# Reshaping an antibody interface with a Bacillota HPr domain

The starting design is an antibody Fv modelled against an HPr domain-containing protein from Bacillota, with its heavy chain over a largely hydrophobic patch and its light chain along a more polar edge. All structures and binding effects described here are computed, not measured.

Target sequence: MSEEKALVTIRNDVIHFRPIARLKDLGRKLDVDIYLSYQGETFSISSIIAITAWELQRGCQIEVLVRGTGDVSSELRTIVAFVEGGWGE

Starting design: VH: QVQLVQSGAEVKKPGSSVKVSCKASGGTDDETVFSWVRQAPGQGLEYLGYILIFFDETNYNEKFKGRVTITADKSTSTAYMELSSLRSEDTAVYYCARELFSDSSREYYDDVWGQGTMVTVSS VL: DVVMTQSPLSLPVTLGQPASISCRSSQSLVGVRGNLFLNWFQQRPGQSPRRLIYKASNRDSGVPDRFSGSGSGTDFTLKISRVEAEDVGVYYCMQSKKSNYTFGQGTKLEIK

Folding the sequences together gives this model.
């Protein structure tokens, strides 16, 4: 198992459960596991409702960790671009 | 006016499994969360877990992780709870509840509860 | 697990008088934005539970305004300003801050 991580800053006014679900779906399509960390808490992206409780909004910094088999650098770049691009909003 | 109808009472032997169904009469959507709660005779409420049905997100009480499985069928608006390796202390009324989780307000609303399903575990 | 402790466990009340139920959590229920993840449920005799209060102080739709919730951090209170016969039942607090949701032991309210 390989893992890569990046810090990203939220650009959306607020992150609701549907954007989180889109990121979960992207991870499934890329065949990687995604974990998010914020203020000392870490959840798998599959924990949609738990992540909404963070009430992520513009200016929040989170850590994105991508885990998979083999090199996951391109998957991380894709996921970072999705998150920084506004989570499909 | 949504109603939740649960499957009927069950009598089970220790070591077996039970699967309880919960059908929502008004259908389901991407805000729909089904929760399962049990109540042993004369006791309080105990949370088992939930499913966010359209996104297939499940969460389980750690006490039951490995024995409880929560699933759903979107086409029939039905949630299921299966409890395996039954013990006498699993004798309880099992309730399903449906709530809506507002994406915009991030709040649960409009809880509706099923009638409960008595599961009795005895030899 | 977050332990939820209610008091009293039995609450006999005269019709028309106020009632107060306390709930204490073993951990803070304050979210990152200041919301209080504490809920109150009512279970009338022979019935399924229903939620009365969410986020410590917000009444659900259809809940009479004689019910109110308050609290902070780890200490929470449900108040009924004037108890009516239909209020008989068991009241539970529940924390929803941690995903392993937990209930208090229940408080049985009855008319004396």
């Amino acid at each position: 198992m390989s893992e890569e991580k990046a810090l990203v800053t939220i650009r959306n006014d607020v992150i609701h459960f549907r954007p989180i679900a889109r990121l979960k779906d992207l991870g499934r399509k890329l065949d990687v596991d995604i974990y998010l960390s914020y203020q000392g808490e870490t959840f798998s992206i599959s924990s949609i409702i738990a992540i909404t409780a963070w009430e992520l909004q513009r200016g929040c910094q989170i850590e994105v960790l991508v885990r998979g088999t083999g090199d996951v650098s391109s998957e991380l770049r894709t996921i970072v671009a999705f998150v920084e691009g506004g989570w499909g909003e | 006016q949504v109603q939740l109808v649960q499957s009927g009472a069950e009598v089970k032997k220790p070591g077996s499994s039970v699967k309880v169904s919960c059908k929502a009469s008004g259908g389901t959507d991407d805000e729909t969360v089904f929760s399962w709660v049990r109540q042993a005779p004369g006791q309080g409420l105990e949370y088992l877990g939930y499913i966010l049905i359209f996104f297939d997100e499940t969460n389980y009480n750690e006490k039951f992780k490995g024995r409880v499985t929560i699933t759903a069928d979107k086409s029939t608006s039905t949630a299921y709870m299966e409890l395996s390796s039954l013990r006498s202390e699993d004798t309880a009324v099992y309730y399903c509840a449906r709530e809506l989780f507002s994406d915009s307000s991030r709040e649960y609303y409009d809880d509706v509860w099923g009638q409960g399903t008595m599961v009795t575990v005895s030899s | 697990d977050v332990v939820m402790t209610q008091s009293p466990l039995s609450l006999p009340v005269t019709l028309g008088q106020p009632a107060s139920i306390s709930c204490r959590s073993s951990q803070s229920l304050v979210g990152v934005r200041g919301n209080l993840f504490l809920n109150w449920f009512q279970q009338r005799p022979g019935q399924s539970p229903r939620r009365l209060i969410y986020k410590a102080s917000n009444r659900d739709s259809g809940v009479p305004d004689r019910f109110s919730g308050s609290g902070s951090g780890t200490d929470f209170t449900l108040k009924i300003s004037r108890v009516e016969a239909e209020d008989v039942g068991v009241y539970y607090c529940m924390q929803s801050k941690k995903s392993n949701y937990t209930f208090g032991q229940g408080t049985k309210l009855e008319i004396k």

Binder residues carry H: (heavy) or L: (light), target residues have no prefix, and numbering is sequential along each chain.

In CDR-H2, H:Y50 and H:L52 rest against I49, H:F55 covers F17, A21 and I48, and H:E57 hydrogen-bonds to the backbone of I48 and I49. In CDR-H3, H:F101 meets F17 and T52, while H:D103 hydrogen-bonds to the H16–R18 segment. Both H:D103 and H:D30 form salt bridges with R18. CDR-L1 reaches W54, E55 and Q57, and L:K98 pairs with E41.

## 1. H:D30→E + L:R33→M

The H:D30→E + L:R33→M change is predicted to hurt binding. It lengthens the CDR-H1 acid paired with R18 and removes the CDR-L1 arginine that hydrogen-bonds to the E55 backbone, a bond methionine's side chain cannot make. The variant cannot be placed reliably, so the cause is uncertain.

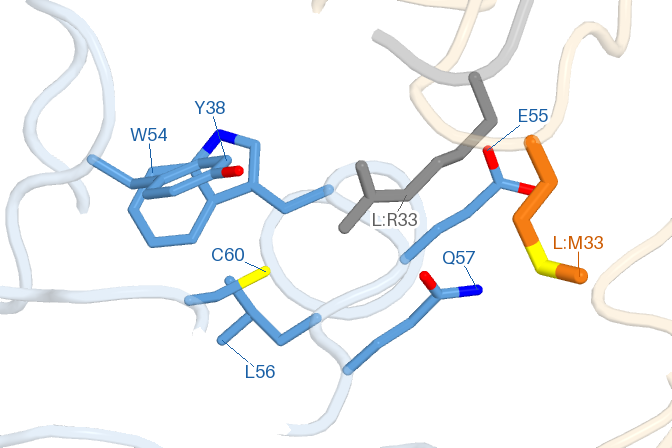
L:R33→M near target W54, E55 and Q57, with the old side chain gray, the new one orange and target residues blue. The close-ups each come from a single predicted structure, whose polar contacts are dashed; the text goes by what most predictions agree on, which may be fewer bonds.

## 2. H:D103→R

For the H:D103→R variant, we would expect binding to be much stronger than the running best's. The aspartate's bonds to H16, F17 and R18 disappear, and the arginine only grazes I49, T52 and A53. The binder shifts, and H:F101 leaves F17 and T52. These contacts do not explain the gain, which may arise from the new pose as a whole. The edit is carried forward.

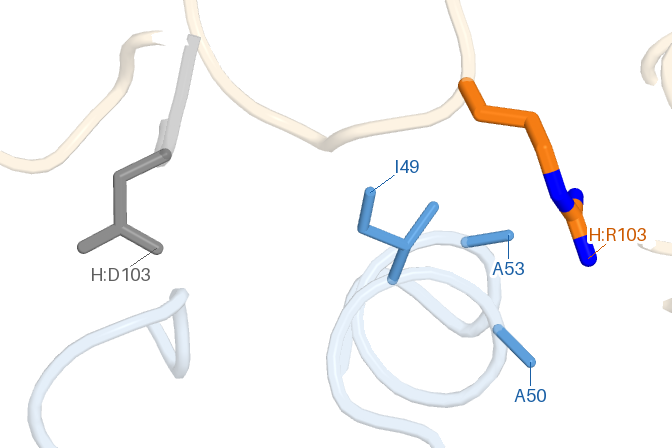
H:D103→R near target I49, A50 and A53, with the old binder superposed on the new pose.

## 3. H:E57→D + H:S104→E

When H:E57→D + H:S104→E is applied, predicted binding weakens sharply. The shorter H:D57 still touches I48 but trades the backbone hydrogen bonds for a salt bridge with K24 as the pose moves. H:S104 brushes H16 and E55, whereas its replacement finds no lasting partner. Shorter reach or the added negative charge could be responsible.

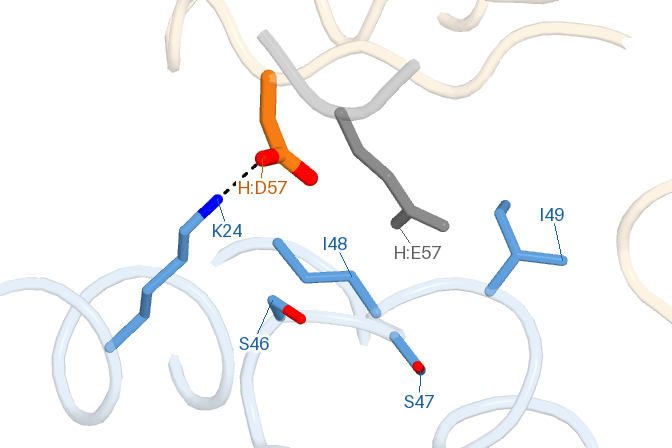
H:E57→D with target K24 and S46 to I49.

## 4. L:R33→Q

With L:R33→Q, the modelled binder appears to hold the target less tightly. In the running best, the arginine hydrogen-bonds to Y38 and lies along W54, E55 and Q57. Glutamine stays against E55 and bonds to the W54 backbone, but loses Y38 and Q57. With its present neighbours, the shorter side chain seems to cover this edge less well.

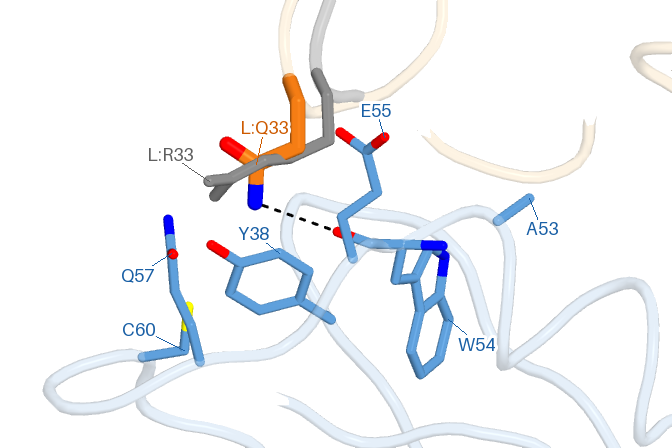
L:R33→Q beside target Y38, W54, E55 and Q57.

## 5. H:R106→F + L:V32→P

The H:R106→F + L:V32→P change greatly hurts predicted binding. In CDR-H3, phenylalanine reaches V14 where arginine has no stable contact. In CDR-L1, proline keeps valine's contacts with Y38, Q39 and W54 but not E41. H:R103 also comes close to R18, so repulsion between positive charges may contribute, though neither edit can be blamed individually.

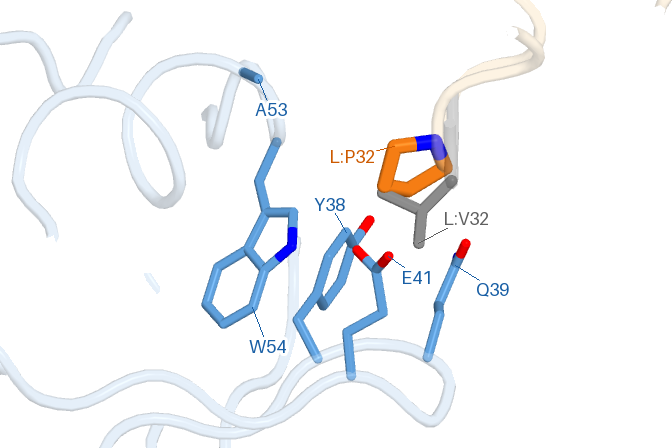
L:V32→P among target Y38, Q39, E41 and W54.

## 6. H:V33→D + H:L52→F + H:F55→L

For this triple variant, binding is expected to be far weaker than the running best's. The original residues cover the hydrophobic patch: H:V33 meets I49, H:L52 meets F17, I48 and I49, and H:F55 meets F17, R18 and A21. No dependable pose emerges, but a charge beside I49 and altered shapes around F17 plausibly spoil the fit.

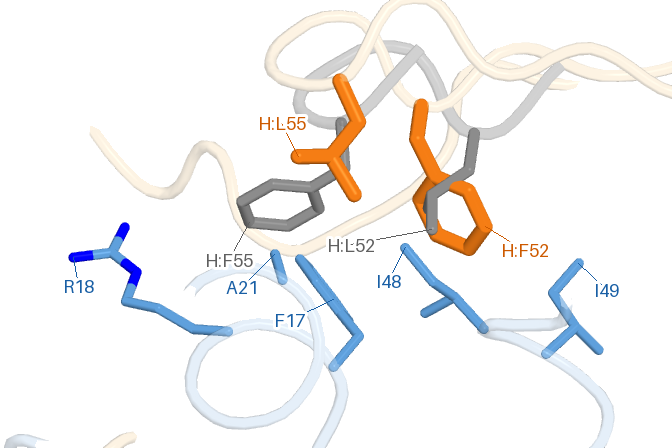
H:L52→F + H:F55→L with target F17, R18, A21, I48 and I49.

## 7. H:R103→K + H:S104→G + H:S105→G

When these CDR-H3 edits are applied, the computed hold on the target weakens. The original residues make only glancing contacts, and of their replacements only H:G105 brushes the target, at H16. H:E57 exchanges its backbone hydrogen bonds for a salt bridge with K24. The glycines may make the loop costlier to order on binding.

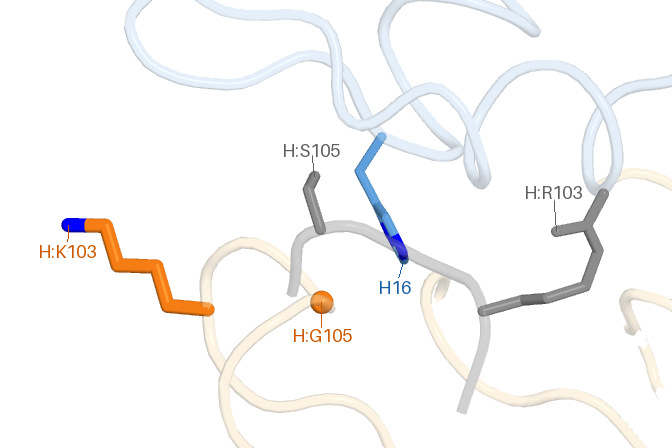
H:R103→K + H:S105→G near target H16, with the old binder superposed on the new pose.

## 8. H:S104→T + H:R106→F

With H:S104→T + H:R106→F, the binder is predicted to bind more tightly, and both edits join the running best. Threonine has no persistent contact, but phenylalanine replaces an unengaged arginine and settles against V14, T52 and E55 in a shifted pose. This added packing is a plausible cause, although the same edit appears in the weaker variant 5. H:E57 gives up its backbone hydrogen bonds for salt bridges with K24 and R28, so those hydrogen bonds seem dispensable.

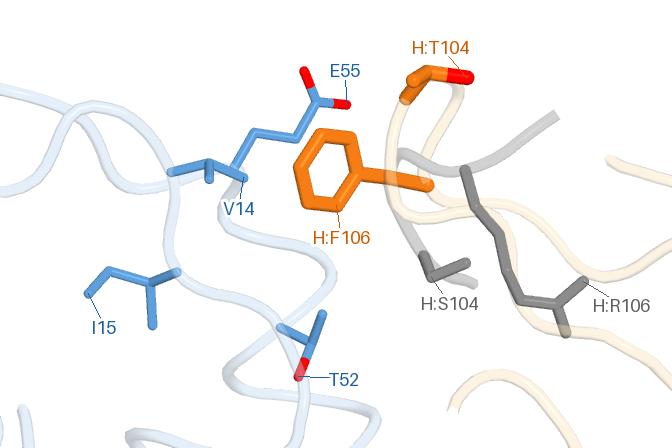
H:S104→T + H:R106→F near target V14, T52 and E55, with the old binder superposed on the new pose.

## 9. H:E31→A + H:R103→D + L:V32→P

This combination is computed to hurt binding severely. Beforehand, H:E31 skims H16 and F17, H:R103 rests on H16, and L:V32 contacts Y38, Q39, E41 and W54. The variant's placement is too uncertain to interpret. Restoring H:D103 reverses the favorable edit of variant 2, making it a suspect, but it is not isolated here.

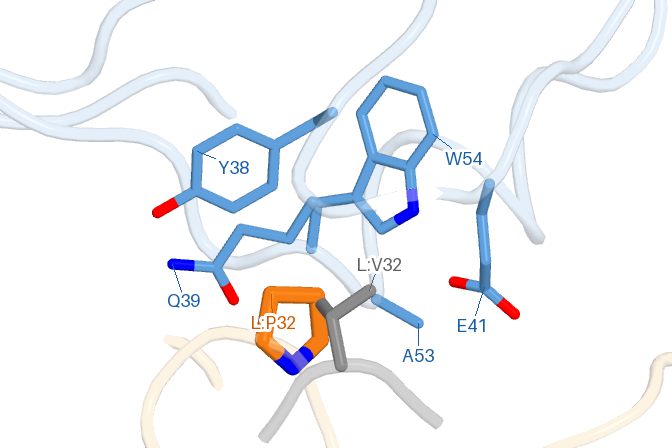
L:V32→P beside target Y38, Q39, E41 and W54.

## 10. H:L52→G + H:F55→Y

For H:L52→G + H:F55→Y, we would expect much weaker binding than the running best's. Glycine deletes the side chain spanning F17, I48 and I49, while tyrosine adds a hydroxyl to the ring against F17, R18 and A21. A gap in the hydrophobic packing is a reasonable guess, though no reliable pose supports it.

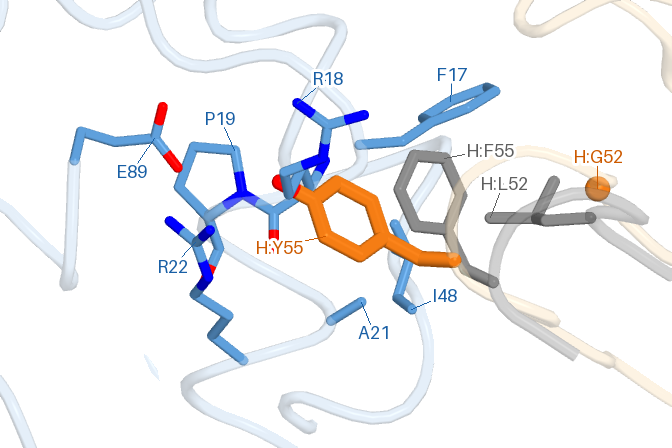
H:L52→G + H:F55→Y near target F17, R18, A21 and I48, with the variant superposed on the earlier pose.

## 11. H:L52→Q + H:E57→I + H:F106→D

When these edits are applied, modelled binding weakens greatly and the binder adopts a different pose. H:Q52 loses leucine's hold on the hydrophobic patch. H:I57 touches L26 and F82 instead of K24, R28 and I48. H:D106 leaves V14, T52 and E55 to pair with R28, close to the like-charged D25. Polar replacements for hydrophobic anchors probably help dislodge the binder.

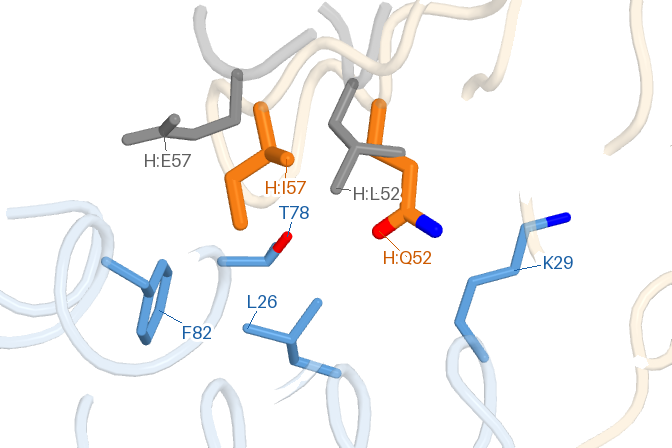
H:L52→Q + H:E57→I near target L26, K29, T78 and F82, with the old binder superposed on the new pose.

## 12. H:Y50→R

With H:Y50→R, the binder appears in the prediction to bind far less tightly. Either side chain lies against I49, but arginine brings a charge to a nonpolar surface that probably suits an aromatic ring better. Although contacts form elsewhere with H16, W54 and E55, H:F101 loses I49, H:E57 loses R28, and H:N59 loses its hydrogen bond to the S46 backbone.

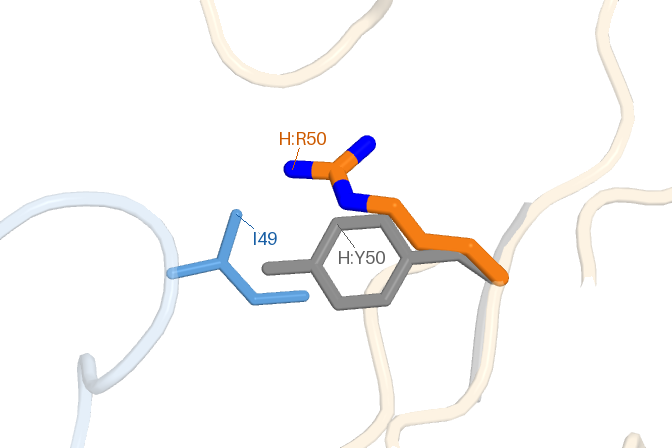
H:Y50→R at target I49, with the old binder superposed on the new pose.

## 13. L:V32→P + L:R33→Q + L:N35→S

This CDR-L1 change helps predicted binding, and all three edits are carried forward. Proline retains Y38 and W54 while releasing Q39 and E41. Glutamine keeps arginine's hydrogen bond to the W54 backbone and bonds to Y38 in place of the E55 backbone. Serine hydrogen-bonds to E55, which asparagine hardly reaches. In the heavy chain, H:F101 gains H16, H:F106 gains L56 and H:Y108 gains F17.

The proline and glutamine each appear in weaker variants, so the benefit may depend on the serine, the combination or the altered CDR-H3. The heavy-chain contacts lost in variant 12 are lost here too, suggesting that they alone do not explain that result.

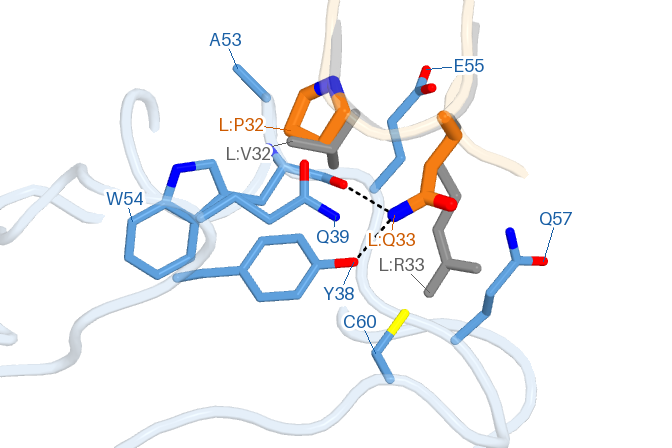
L:V32→P + L:R33→Q near target Y38, W54 and E55, with the old binder superposed on the new pose.

## 14. H:E31→L + H:L52→M + H:F55→L

For this variant, expected binding falls far below the running best's. H:L31 packs against F17 and R18, where glutamate only grazes F17. However, H:M52 loses I49, H:L55 loses R18 and I48, and H:V33, H:F101 and H:R103 also shed contacts. All the replacements are nonpolar, which suggests that the patch needs matching shape as well as hydrophobicity.

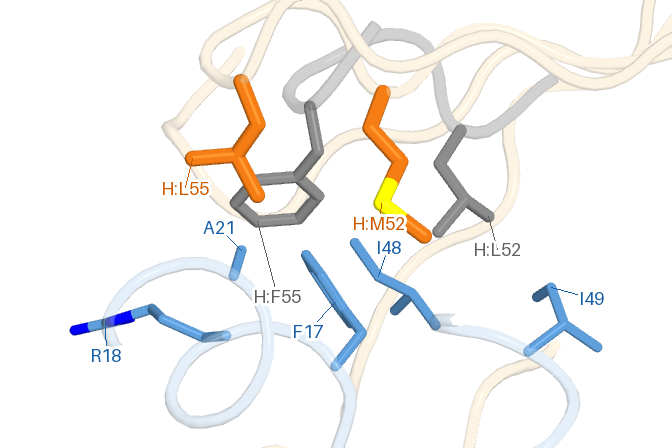
H:L52→M + H:F55→L with target F17, R18, A21, I48 and I49.

## 15. H:L52→D + L:F37→Y

When H:L52→D + L:F37→Y is applied, binding is predicted to weaken substantially. An acid replaces the leucine against F17, I48 and I49, and the CDR-L1 ring against A53 and E55 gains a hydroxyl. Burying the charge seems the likelier penalty, but the edits are not separated and no trustworthy pose results.

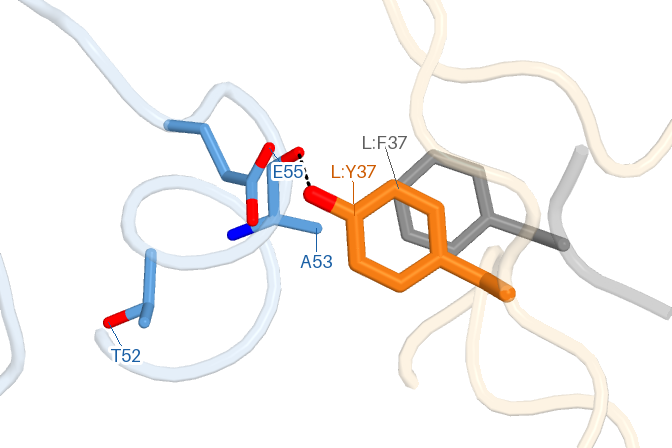
L:F37→Y beside target T52, A53 and E55.

## The final design and the target's preferences

The overall best is variant 13, which carries H:D103→R + H:S104→T + H:R106→F + L:V32→P + L:R33→Q + L:N35→S. Its interface is confidently modelled, and its predicted binding is far stronger than the starting design's.

Final design: VH: QVQLVQSGAEVKKPGSSVKVSCKASGGTDDETVFSWVRQAPGQGLEYLGYILIFFDETNYNEKFKGRVTITADKSTSTAYMELSSLRSEDTAVYYCARELFSRTSFEYYDDVWGQGTMVTVSS VL: DVVMTQSPLSLPVTLGQPASISCRSSQSLVGPQGSLFLNWFQQRPGQSPRRLIYKASNRDSGVPDRFSGSGSGTDFTLKISRVEAEDVGVYYCMQSKKSNYTFGQGTKLEIK

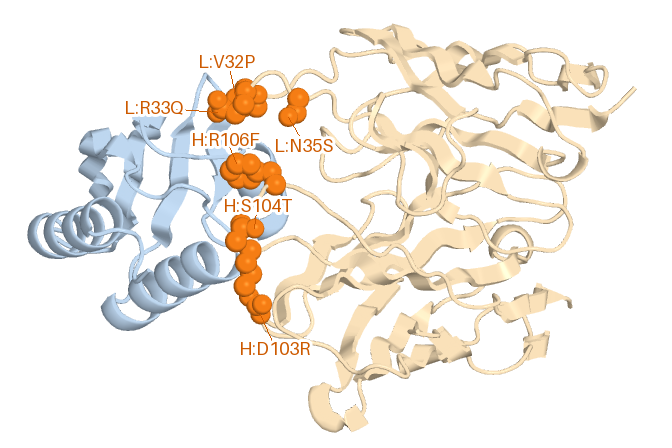
The final complex, with the target pale blue, the binder pale orange and side chains that differ from the start as orange spheres.

The predictions favor close nonpolar packing over the helical residues F17, A21, I48 and I49, supplied by aliphatic H:V33 and H:L52 and aromatic H:Y50, H:F55, H:F101 and H:Y108. In CDR-H3, arginine rather than aspartate at H:103 gives the only gain traced to a single edit. H:F106, introduced with H:T104, extends the packing to V14 and the E55–Q57 loop.

At the polar edge, they favor L:P32 against Y38 and W54 together with neutral hydrogen-bonding residues, L:Q33 and L:S35. Salt bridges from H:D30 to R18, L:K55 to E55 and L:K98 to E41 complete the modelled interface, though none is tested alone.

The predictions argue against placing charge beside I49, loosening CDR-H3 with glycines, or reshaping H:L52 and H:F55. Every variant that alters either of those residues is computed to bind far more weakly, although each carries more than one edit.